Antibody Fv design against a Vagococcus DUF2187 domain-containing protein

Target sequence: MIGVNKDNVELGEKYNCKTSLLEREFSGTIIAKYENTCIVELLSCAFEDSQKALEYNNRFVIGFNDLA

Starting Fv: VH: QVQLLESGGKLVKPGGSLRLSCAASGFSFNFIGMIWIRQAPGKGLEWISYINYNSSQIIYADSLMGRFTISRDNAKNSLYLQMNSLRTEDTAVYYCAREDFEEVGYGAVSIYLGHWGQGTLVTVSS VL: DIVMTQSPLSLPVTPGEPASISCRSSQSLYLIDGYYLLEWYLQKPGQSPQLLIYLASNRFSGVPDRFSGSGSGTDFTLKISRVEAEDAGVYYCMQSLRKPFTFGGGTKVEIK

Predicted structure:
């Protein structure tokens, strides 16, 4: 199994994402890519995370190890 | 060298329509949210509309009362504002700006407006 | 919408003296980890606005270190330690925590 890293992630691709800022994983789109992280714009999340996602403006910094 | 260039501002009569354009270069326009901001003569800045990178999220200031439509053409690196039912109160310089962002804290993203166009003047007068 | 209130409305300053501008928000601008989503912009005469400060206290690229931002919660301050003639213009605070982003009413800094 090849891990997710900068070289195999592209802008506009969709991933399941983990963040400590939400209760559950969420689905999002890569909108920026850096050396060890990317910025993901949220597409959908669990109902219990809806308000928190709005408070973070539907955007999260996600390490490549937290993409699936 | 990020560049934003508004165009299309001119004199129009009340009740008229006008389409503004903002040409973008020097960055990956296709993945960046865009904003229109206006400033009436001698007055402050007013955020009026936002569109995210793929047009799936569009927000308007309530003061527009549904008269304006924001859009973008990612193939042309262009942002638009269609303005209908124009009123004298819409007289302003119209700026486009892009969202800039930076990582903060525990995976959150800050947002700021680091790049603005030069503005285009819309005058609504009899 | 988050309401932003600036004071003073006008600020005449002698060159070389300090200036201080206040901005208050109708609700906390806290995002995370001690960071607040509050920006300061300067609009020089005849120009578009330019960013000075973001995250309440971070200077944007190319901004001189005589500009400093501080504050927390709902109360924020922009300070200019030694005002120069080129600092004349209208200063705006803006919150970027919630769309619609909202601006303060502006503070006109005039050099005397």
């Amino acid at each position: 199994m090849i891990g997710v890293n900068k070289d195999n992630v592209e802008l506009g691709e969709k991933y399941n994402c983990k963040t400590s800022l939400l209760e559950r994983e969420f689905s999002g789109t890569i909108i920026a890519k850096y050396e060890n992280t990317c910025i993901v714009e949220l597409l959908s999340c669990a109902f219990e995370d809806s308000q928190k996602a709005l408070e973070y403006n539907n955007r999260f910094v996600i390490g490549f190890n937290d993409l699936a | 060298q990020v560049q934003l260039l508004e165009s299309g501002g001119k004199l129009v009569k009340p009740g008229g329509s006008l389409r503004l354009s903002c040409a973008a270069s020097g960055f990956s326009f296709n993945f960046i949210g865009m904003i229109w901001i206006r400033q009436a003569p001698g007055k402050g800045l007013e955020w009026i509309s936002y569109i995210n990178y793929n047009s799936s999220q569009i927000i308007y200031a309530d003061s527009l009362m549904g008269r304006f439509t924001i859009s973008r053409d990612n193939a042309k690196n262009s942002l638009y504002l269609q303005m209908n039912s124009l009123r004298t109160e819409d007289t302003a310089v119209y700026y486009c700006a892009r969202e800039d962002f930076e990582e903060v804290g525990y995976g959150a993203v800050s947002i700021y407006l680091g790049h603005w166009g030069q503005g285009t003047l819309v005058t609504v007068s009899s | 919408d988050i309401v932003m209130t600036q004071s003073p409305l006008s600020l005449p300053v002698t060159p070389g003296e300090p200036a201080s501008i206040s901005c208050r928000s109708s609700q906390s601008l806290y995002l995370i980890d001690g960071y607040y989503l509050l920006e300061w912009y300067l609009q020089k005469p005849g120009q578009s606005p330019q960013l000075l400060i973001y995250l309440a206290s971070n200077r944007f690229s190319g901004v001189p270190d005589r500009f400093s931002g501080s504050g927390s919660g709902t109360d924020f301050t922009l300070k200019i330690s030694r005002v120069e003639a080129e600092d004349a213009g209208v200063y705006y605070c803006m919150q970027s925590l919630r769309k619609p982003f909202t601006f303060g009413g502006g503070t006109k800094v005039e050099i005397k």

The site on the DUF2187 protein centred on strands carrying Thr29, Ile31, Ile39, Glu41 and Arg59 to Val61, bordered by loops and a helix holding Glu55 and Tyr56. The starting CDR-H1 and CDR-H2 met around Ile31, CDR-H3 covered Ile39, Arg59 and Val61, and the light chain reached Leu21, Tyr56 and Asn57.

Binder residues are marked heavy or light, and all others belong to the target. Numbering is sequential along each chain. Every structure and binding outcome here was computed rather than measured.

In round 1, heavy Y50P and N52D likely made the binder neither tighter nor looser than the starting design, which remained the incumbent, or best so far. In CDR-H2, heavy Tyr50 had hydrogen-bonded to Arg59 and heavy Asn52 to Glu41. Neither replacement held a contact, and the pose shifted, moving heavy Phe31 from Leu11, Gly12 and Ile31 to Lys6 and Lys33. The new contacts may have offset the losses.

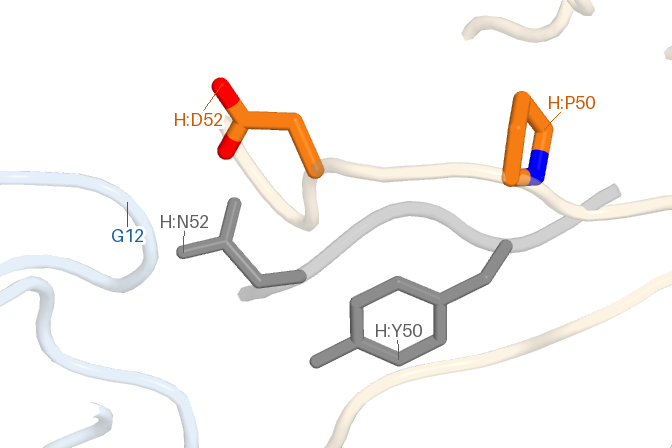
Heavy Y50P and N52D near Gly12, with the old binder laid onto the new pose, old side chains in gray, new ones in orange and the target in blue. Each close-up shows one of several predicted models, with close polar atoms joined by dashes; some don't hold up in repeat predictions, and the text doesn't count them.

Round 2 paired heavy G107I with A108Y and was predicted to underperform the incumbent by far. In CDR-H3, heavy Gly107 had made a backbone hydrogen bond with Val61 while heavy Ala108 rested on Tyr56. The variant could not be placed reliably on the target, perhaps because this close-fitting stretch lacked room for two bulky side chains.

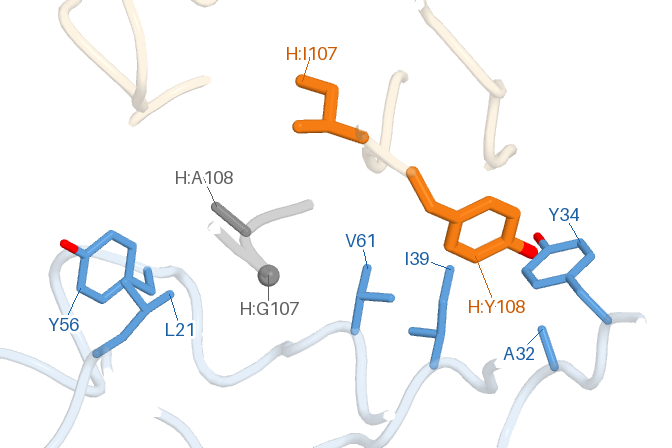
Heavy G107I and A108Y laid onto the earlier design's pose, with Leu21, Ala32, Tyr34, Ile39, Tyr56 and Val61.

With heavy Y53F in round 3, the target was expected to find the Fv a far tighter partner, and this became the incumbent. The CDR-H2 ring still lay against Thr29, Ile31 and Glu41, but the hydrogen bond to Thr29 was gone. The hydroxyl may have cost more to remove from water than that bond repaid.

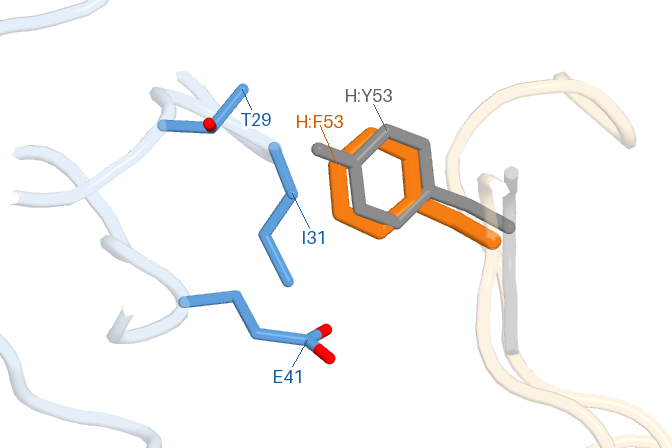
Heavy Y53F with Thr29, Ile31 and Glu41.

Introducing heavy G33L and F101L in round 4 gave no real shift in predicted binding, so the incumbent stayed. Heavy position 33, in CDR-H1, only grazed Arg59 with either residue. In CDR-H3, heavy Leu101 kept the phenylalanine's contact with Ile39 and exchanged Ala32 for Arg59, while heavy Tyr50 lost its hydrogen bond to Arg59. Gains and losses possibly cancelled.

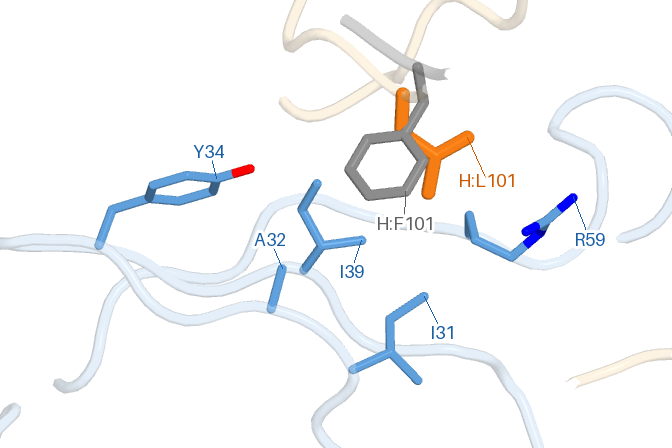
Heavy F101L with Ile31, Ala32, Tyr34, Ile39 and Arg59.

In round 5, heavy G107D and light S96R likely made the binder looser than the incumbent. Heavy Asp107 kept the backbone bond with Val61, hydrogen-bonded to Ser20 and touched Leu21. In CDR-L3, light Arg96 made a backbone hydrogen bond to Asn57, which the serine had only brushed. Light Arg98 also gained a salt bridge with Glu55, and heavy Ile111 reached Arg59. These added contacts did not explain the decline.

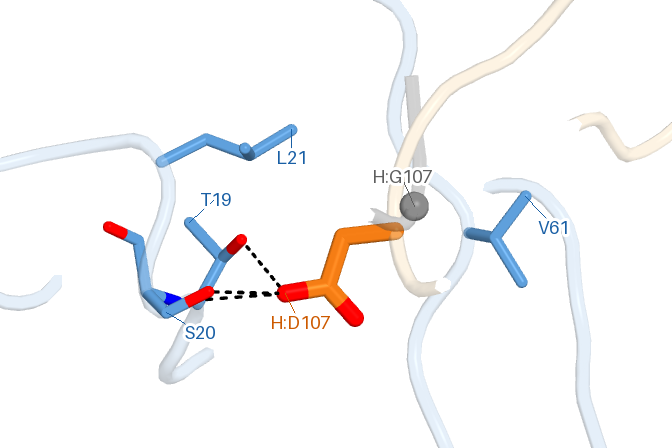
Heavy G107D with Thr19, Ser20, Leu21 and Val61.

Round 6 tried heavy F31M alone, and its predicted standing was far below the incumbent's. Heavy Phe31, in CDR-H1, had covered Leu11, Gly12 and Ile31, whereas methionine reached only Gly12. A flexible hydrophobic chain was apparently no substitute for a broad, flat ring on this patch.

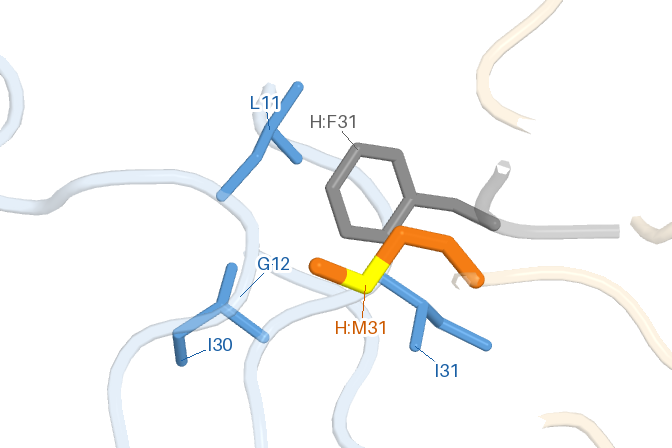
Heavy F31M with Leu11, Gly12, Ile30 and Ile31.

With heavy F101L and light K99Y built in for round 7, the target was predicted to gain a tighter partner, and both changes were carried forward. Heavy Leu101 held Ile39 but gave up Ala32. In CDR-L3, the incumbent's light Lys99 had only skimmed Asn57, while tyrosine packed against it and hydrogen-bonded to Arg59. That made the tyrosine a plausible contributor, although neither change was tested alone.

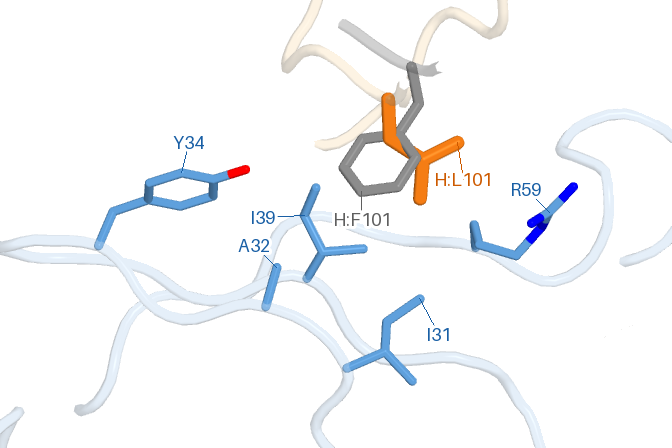
Heavy F101L among Ile31, Ala32, Tyr34, Ile39 and Arg59.

Introducing heavy L101H and light Y99M in round 8 brought a steep decline in modelled binding. Heavy His101 retained Ile39 and added packing and a hydrogen bond with Arg59. Light Met99, however, hardly reached Asn57 and lost the bond to Arg59. Losing the tyrosine, placing a polar ring beside Ile39, or both could have been responsible.

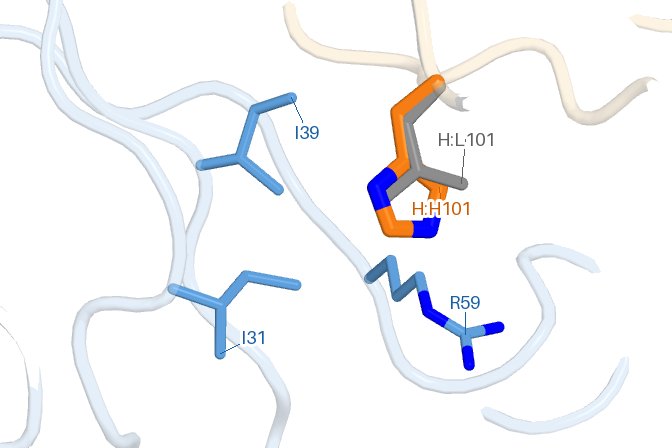
Heavy L101H with Ile31, Ile39 and Arg59.

In round 9, heavy G107F and light R98V likely left the binder looser than the incumbent. Heavy Phe107 kept the Val61 backbone bond and leaned on Leu21, and heavy Glu103 gained a hydrogen bond to Thr37. In CDR-L3, light Val98 lost the arginine's packing against Glu55 and its bond to that residue's backbone. This loss, or the loss of glycine's backbone freedom, may have outweighed the gains.

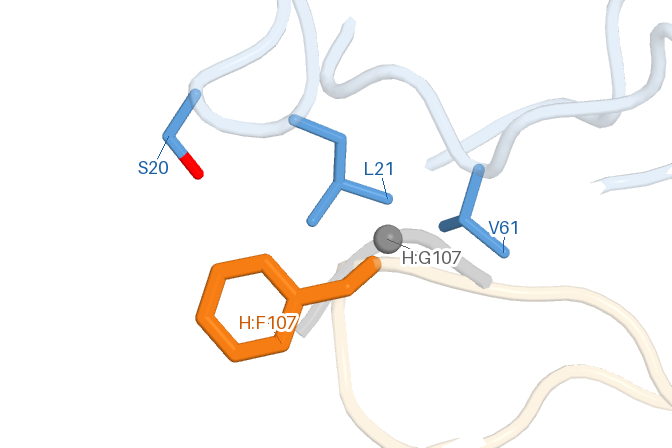
Heavy G107F with Ser20, Leu21 and Val61.

Round 10 combined heavy F31W with L101D and was computed to fall far short of the incumbent. Heavy Trp31 still covered Leu11, Gly12 and Ile31. Heavy Asp101 traded packing on Ile39 for a salt bridge with Arg59, and heavy Glu103 again bonded to Thr37. A charge may have been a poor replacement for hydrophobic cover on Ile39, though the larger ring could also have contributed.

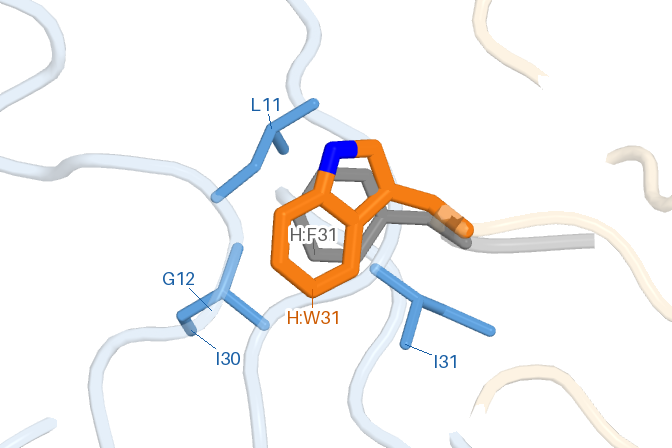
Heavy F31W with Leu11, Gly12, Ile30 and Ile31.

With heavy F31W and E99A in round 11, the target was expected to find the Fv a far looser partner. This time the tryptophan touched Leu11 and Gly12 but missed Ile31, and the alanine removed the salt bridge from heavy Glu99, in CDR-H3, to Arg59. Light Tyr99 also lost its bond to Arg59, and heavy Ile111 and light Leu97 let go of Asn57. The salt bridge may have organised these neighbours, but its effect was not isolated.

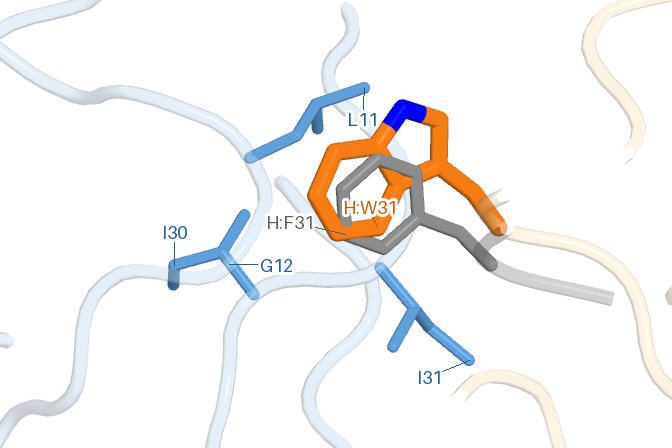
Heavy F31W beside Leu11, Gly12, Ile30 and Ile31.

Introducing heavy F53S and light Y99D in round 12 produced a large drop in predicted binding. Heavy Ser53 merely grazed Ile31, where the ring had spanned Thr29, Ile31 and Glu41, and heavy Phe31 slipped off Gly12 and Ile31. Light Asp99 held neither Asn57 nor Arg59. Stripping aromatic packing from two parts of the site probably accounted for the drop.

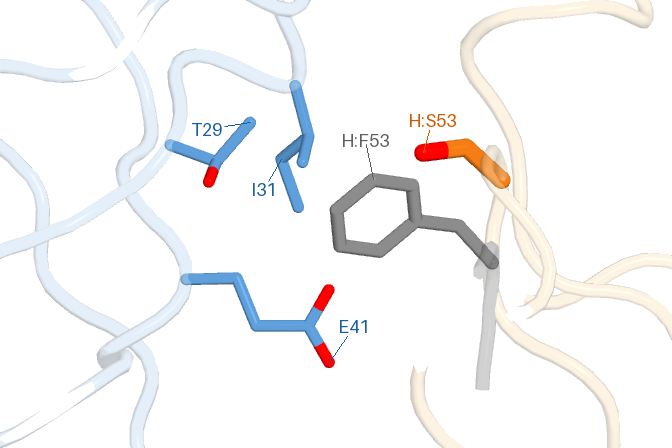
Heavy F53S with Thr29, Ile31 and Glu41.

In round 13, heavy V104L and Y106G likely made the binder tighter, and the pair joined the incumbent. Neither CDR-H3 position did much directly: heavy Leu104 brushed Val61 where valine had no lasting contact, and heavy Gly106 skimmed Ser20 and Leu21 as tyrosine had. Nearby, however, heavy Glu103 gained packing on Tyr34 and Ile39 and a hydrogen bond to Thr37. The loop may have settled into a better fit, although light Leu97 lost its bond to Asn57 and light Arg98 its packing on Glu55.

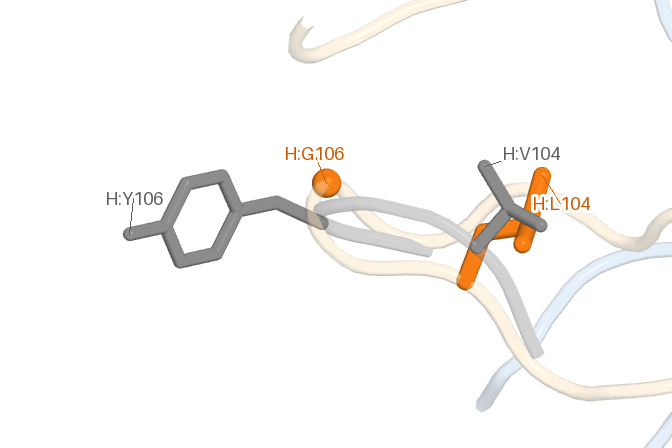
Heavy V104L and Y106G, with no target residue near enough to be drawn.

Round 14 paired heavy E103P with light N58E and roughly matched the incumbent in the predictions, without replacing it. Heavy Pro103 kept Tyr34 and Val61 but lost Ile39 and the Thr37 bond, while light Leu97 regained its bond to Asn57. Light position 58, in CDR-L2, had no stable contact before or after. The Thr37 bond therefore seemed dispensable in this setting.

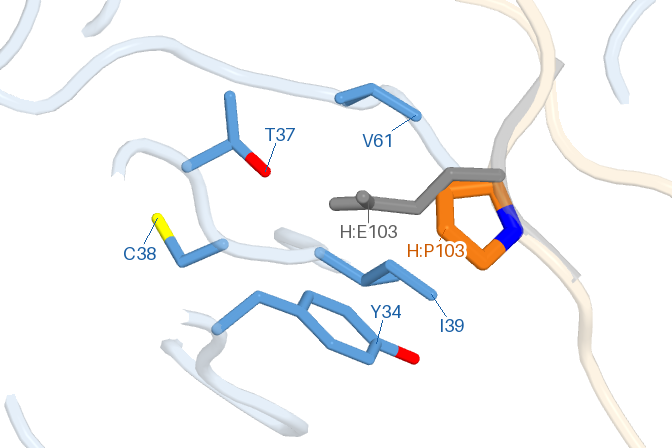
Heavy E103P with Tyr34, Thr37, Cys38, Ile39 and Val61.

With heavy F31Y in round 15, the target was predicted to find an essentially unchanged partner, and the incumbent kept its phenylalanine. Tyrosine preserved the packing on Leu11, Gly12 and Ile31 and added a hydrogen bond to the Leu11 backbone. The ring appeared to do the work, with the new bond perhaps only replacing bonds to water.

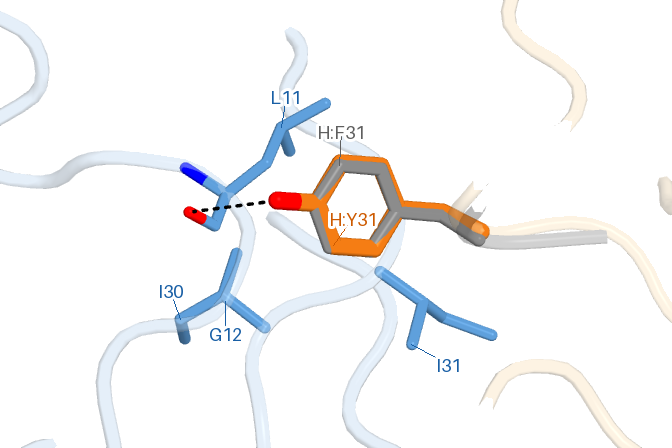
Heavy F31Y with Leu11, Gly12, Ile30 and Ile31.

Introducing heavy N52M and G106L in round 16 led to a decline in computed binding. Heavy Met52 packed against Glu41 instead of hydrogen-bonding to it, and heavy Leu106, like glycine, scarcely met Ser20 and Leu21. Light Ile32, light Leu97 and light Arg98 gained contacts with Tyr56, Asn57 and Glu55, respectively. Depriving the Glu41 carboxylate of a polar partner, or stiffening CDR-H3, may have cost more.

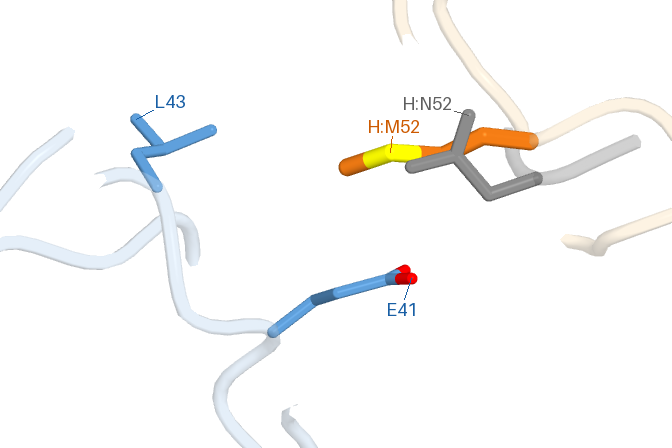
Heavy N52M with Glu41 and Leu43.

In round 17, heavy F53N likely made the binder looser than the incumbent. Asparagine lost Thr29 and made only glancing contact with Ile31 and Glu41. A small polar side chain apparently could not cover the strand surface as the ring had.

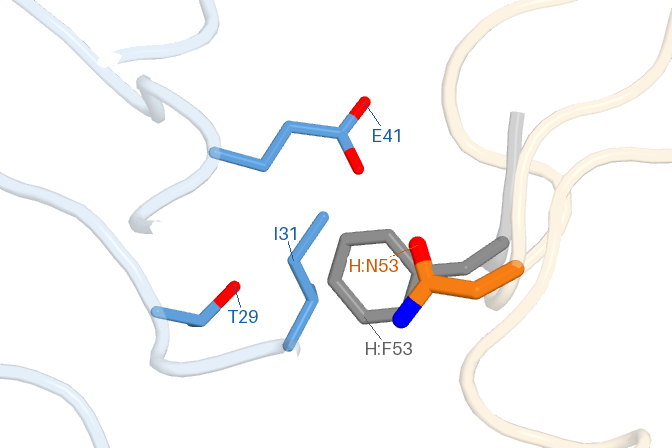
Heavy F53N with Thr29, Ile31 and Glu41.

The best design overall came from round 13 and carried heavy Y53F, F101L, V104L and Y106G with light K99Y. It was predicted to bind far better than the starting Fv, and its interface was modelled with confidence.

Final Fv: VH: QVQLLESGGKLVKPGGSLRLSCAASGFSFNFIGMIWIRQAPGKGLEWISYINFNSSQIIYADSLMGRFTISRDNAKNSLYLQMNSLRTEDTAVYYCAREDLEELGGGAVSIYLGHWGQGTLVTVSS VL: DIVMTQSPLSLPVTPGEPASISCRSSQSLYLIDGYYLLEWYLQKPGQSPQLLIYLASNRFSGVPDRFSGSGSGTDFTLKISRVEAEDAGVYYCMQSLRYPFTFGGGTKVEIK

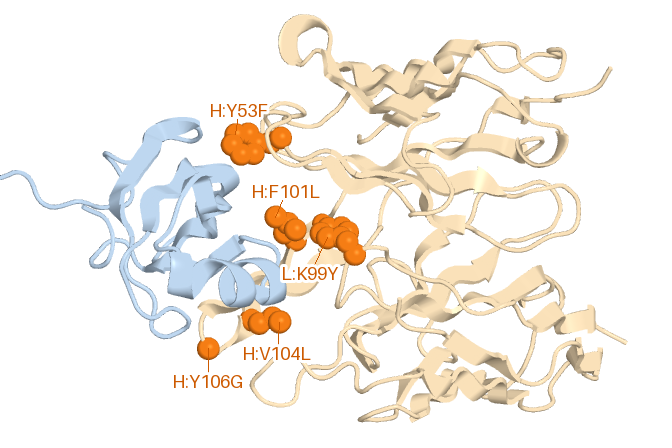
The whole final complex, with the target in pale blue, the binder in pale orange and the side chains that differ from the start as orange spheres.

Against this target, the predictions favored two aromatic rings around Ile31: phenylalanine or tyrosine at heavy 31, and phenylalanine at heavy 53. Around Arg59, they favored designs with an acid at heavy 99, a tyrosine at light 99 that also lay against Asn57, and a hydrophobic side chain at heavy 101 covering Ile39. The best design kept heavy Gly107 and heavy Ala108 small beside Val61 and Tyr56, paired heavy Leu104 with heavy Gly106, and retained heavy Asn52 as a polar partner for Glu41. Only heavy 31 and heavy 53 were changed singly, so the other preferences were inferred from pairs.

The predictions argued against methionine at heavy 31 and small polar residues at heavy 53. Less directly, they disfavored tryptophan at heavy 31, polar or charged residues at heavy 101, and replacing heavy Glu99, heavy Gly107 or light Tyr99. An added hydrogen bond or salt bridge was no reliable sign of progress, and the predictions favored preserving the hydrophobic cover on the strands together with the polar network around Arg59.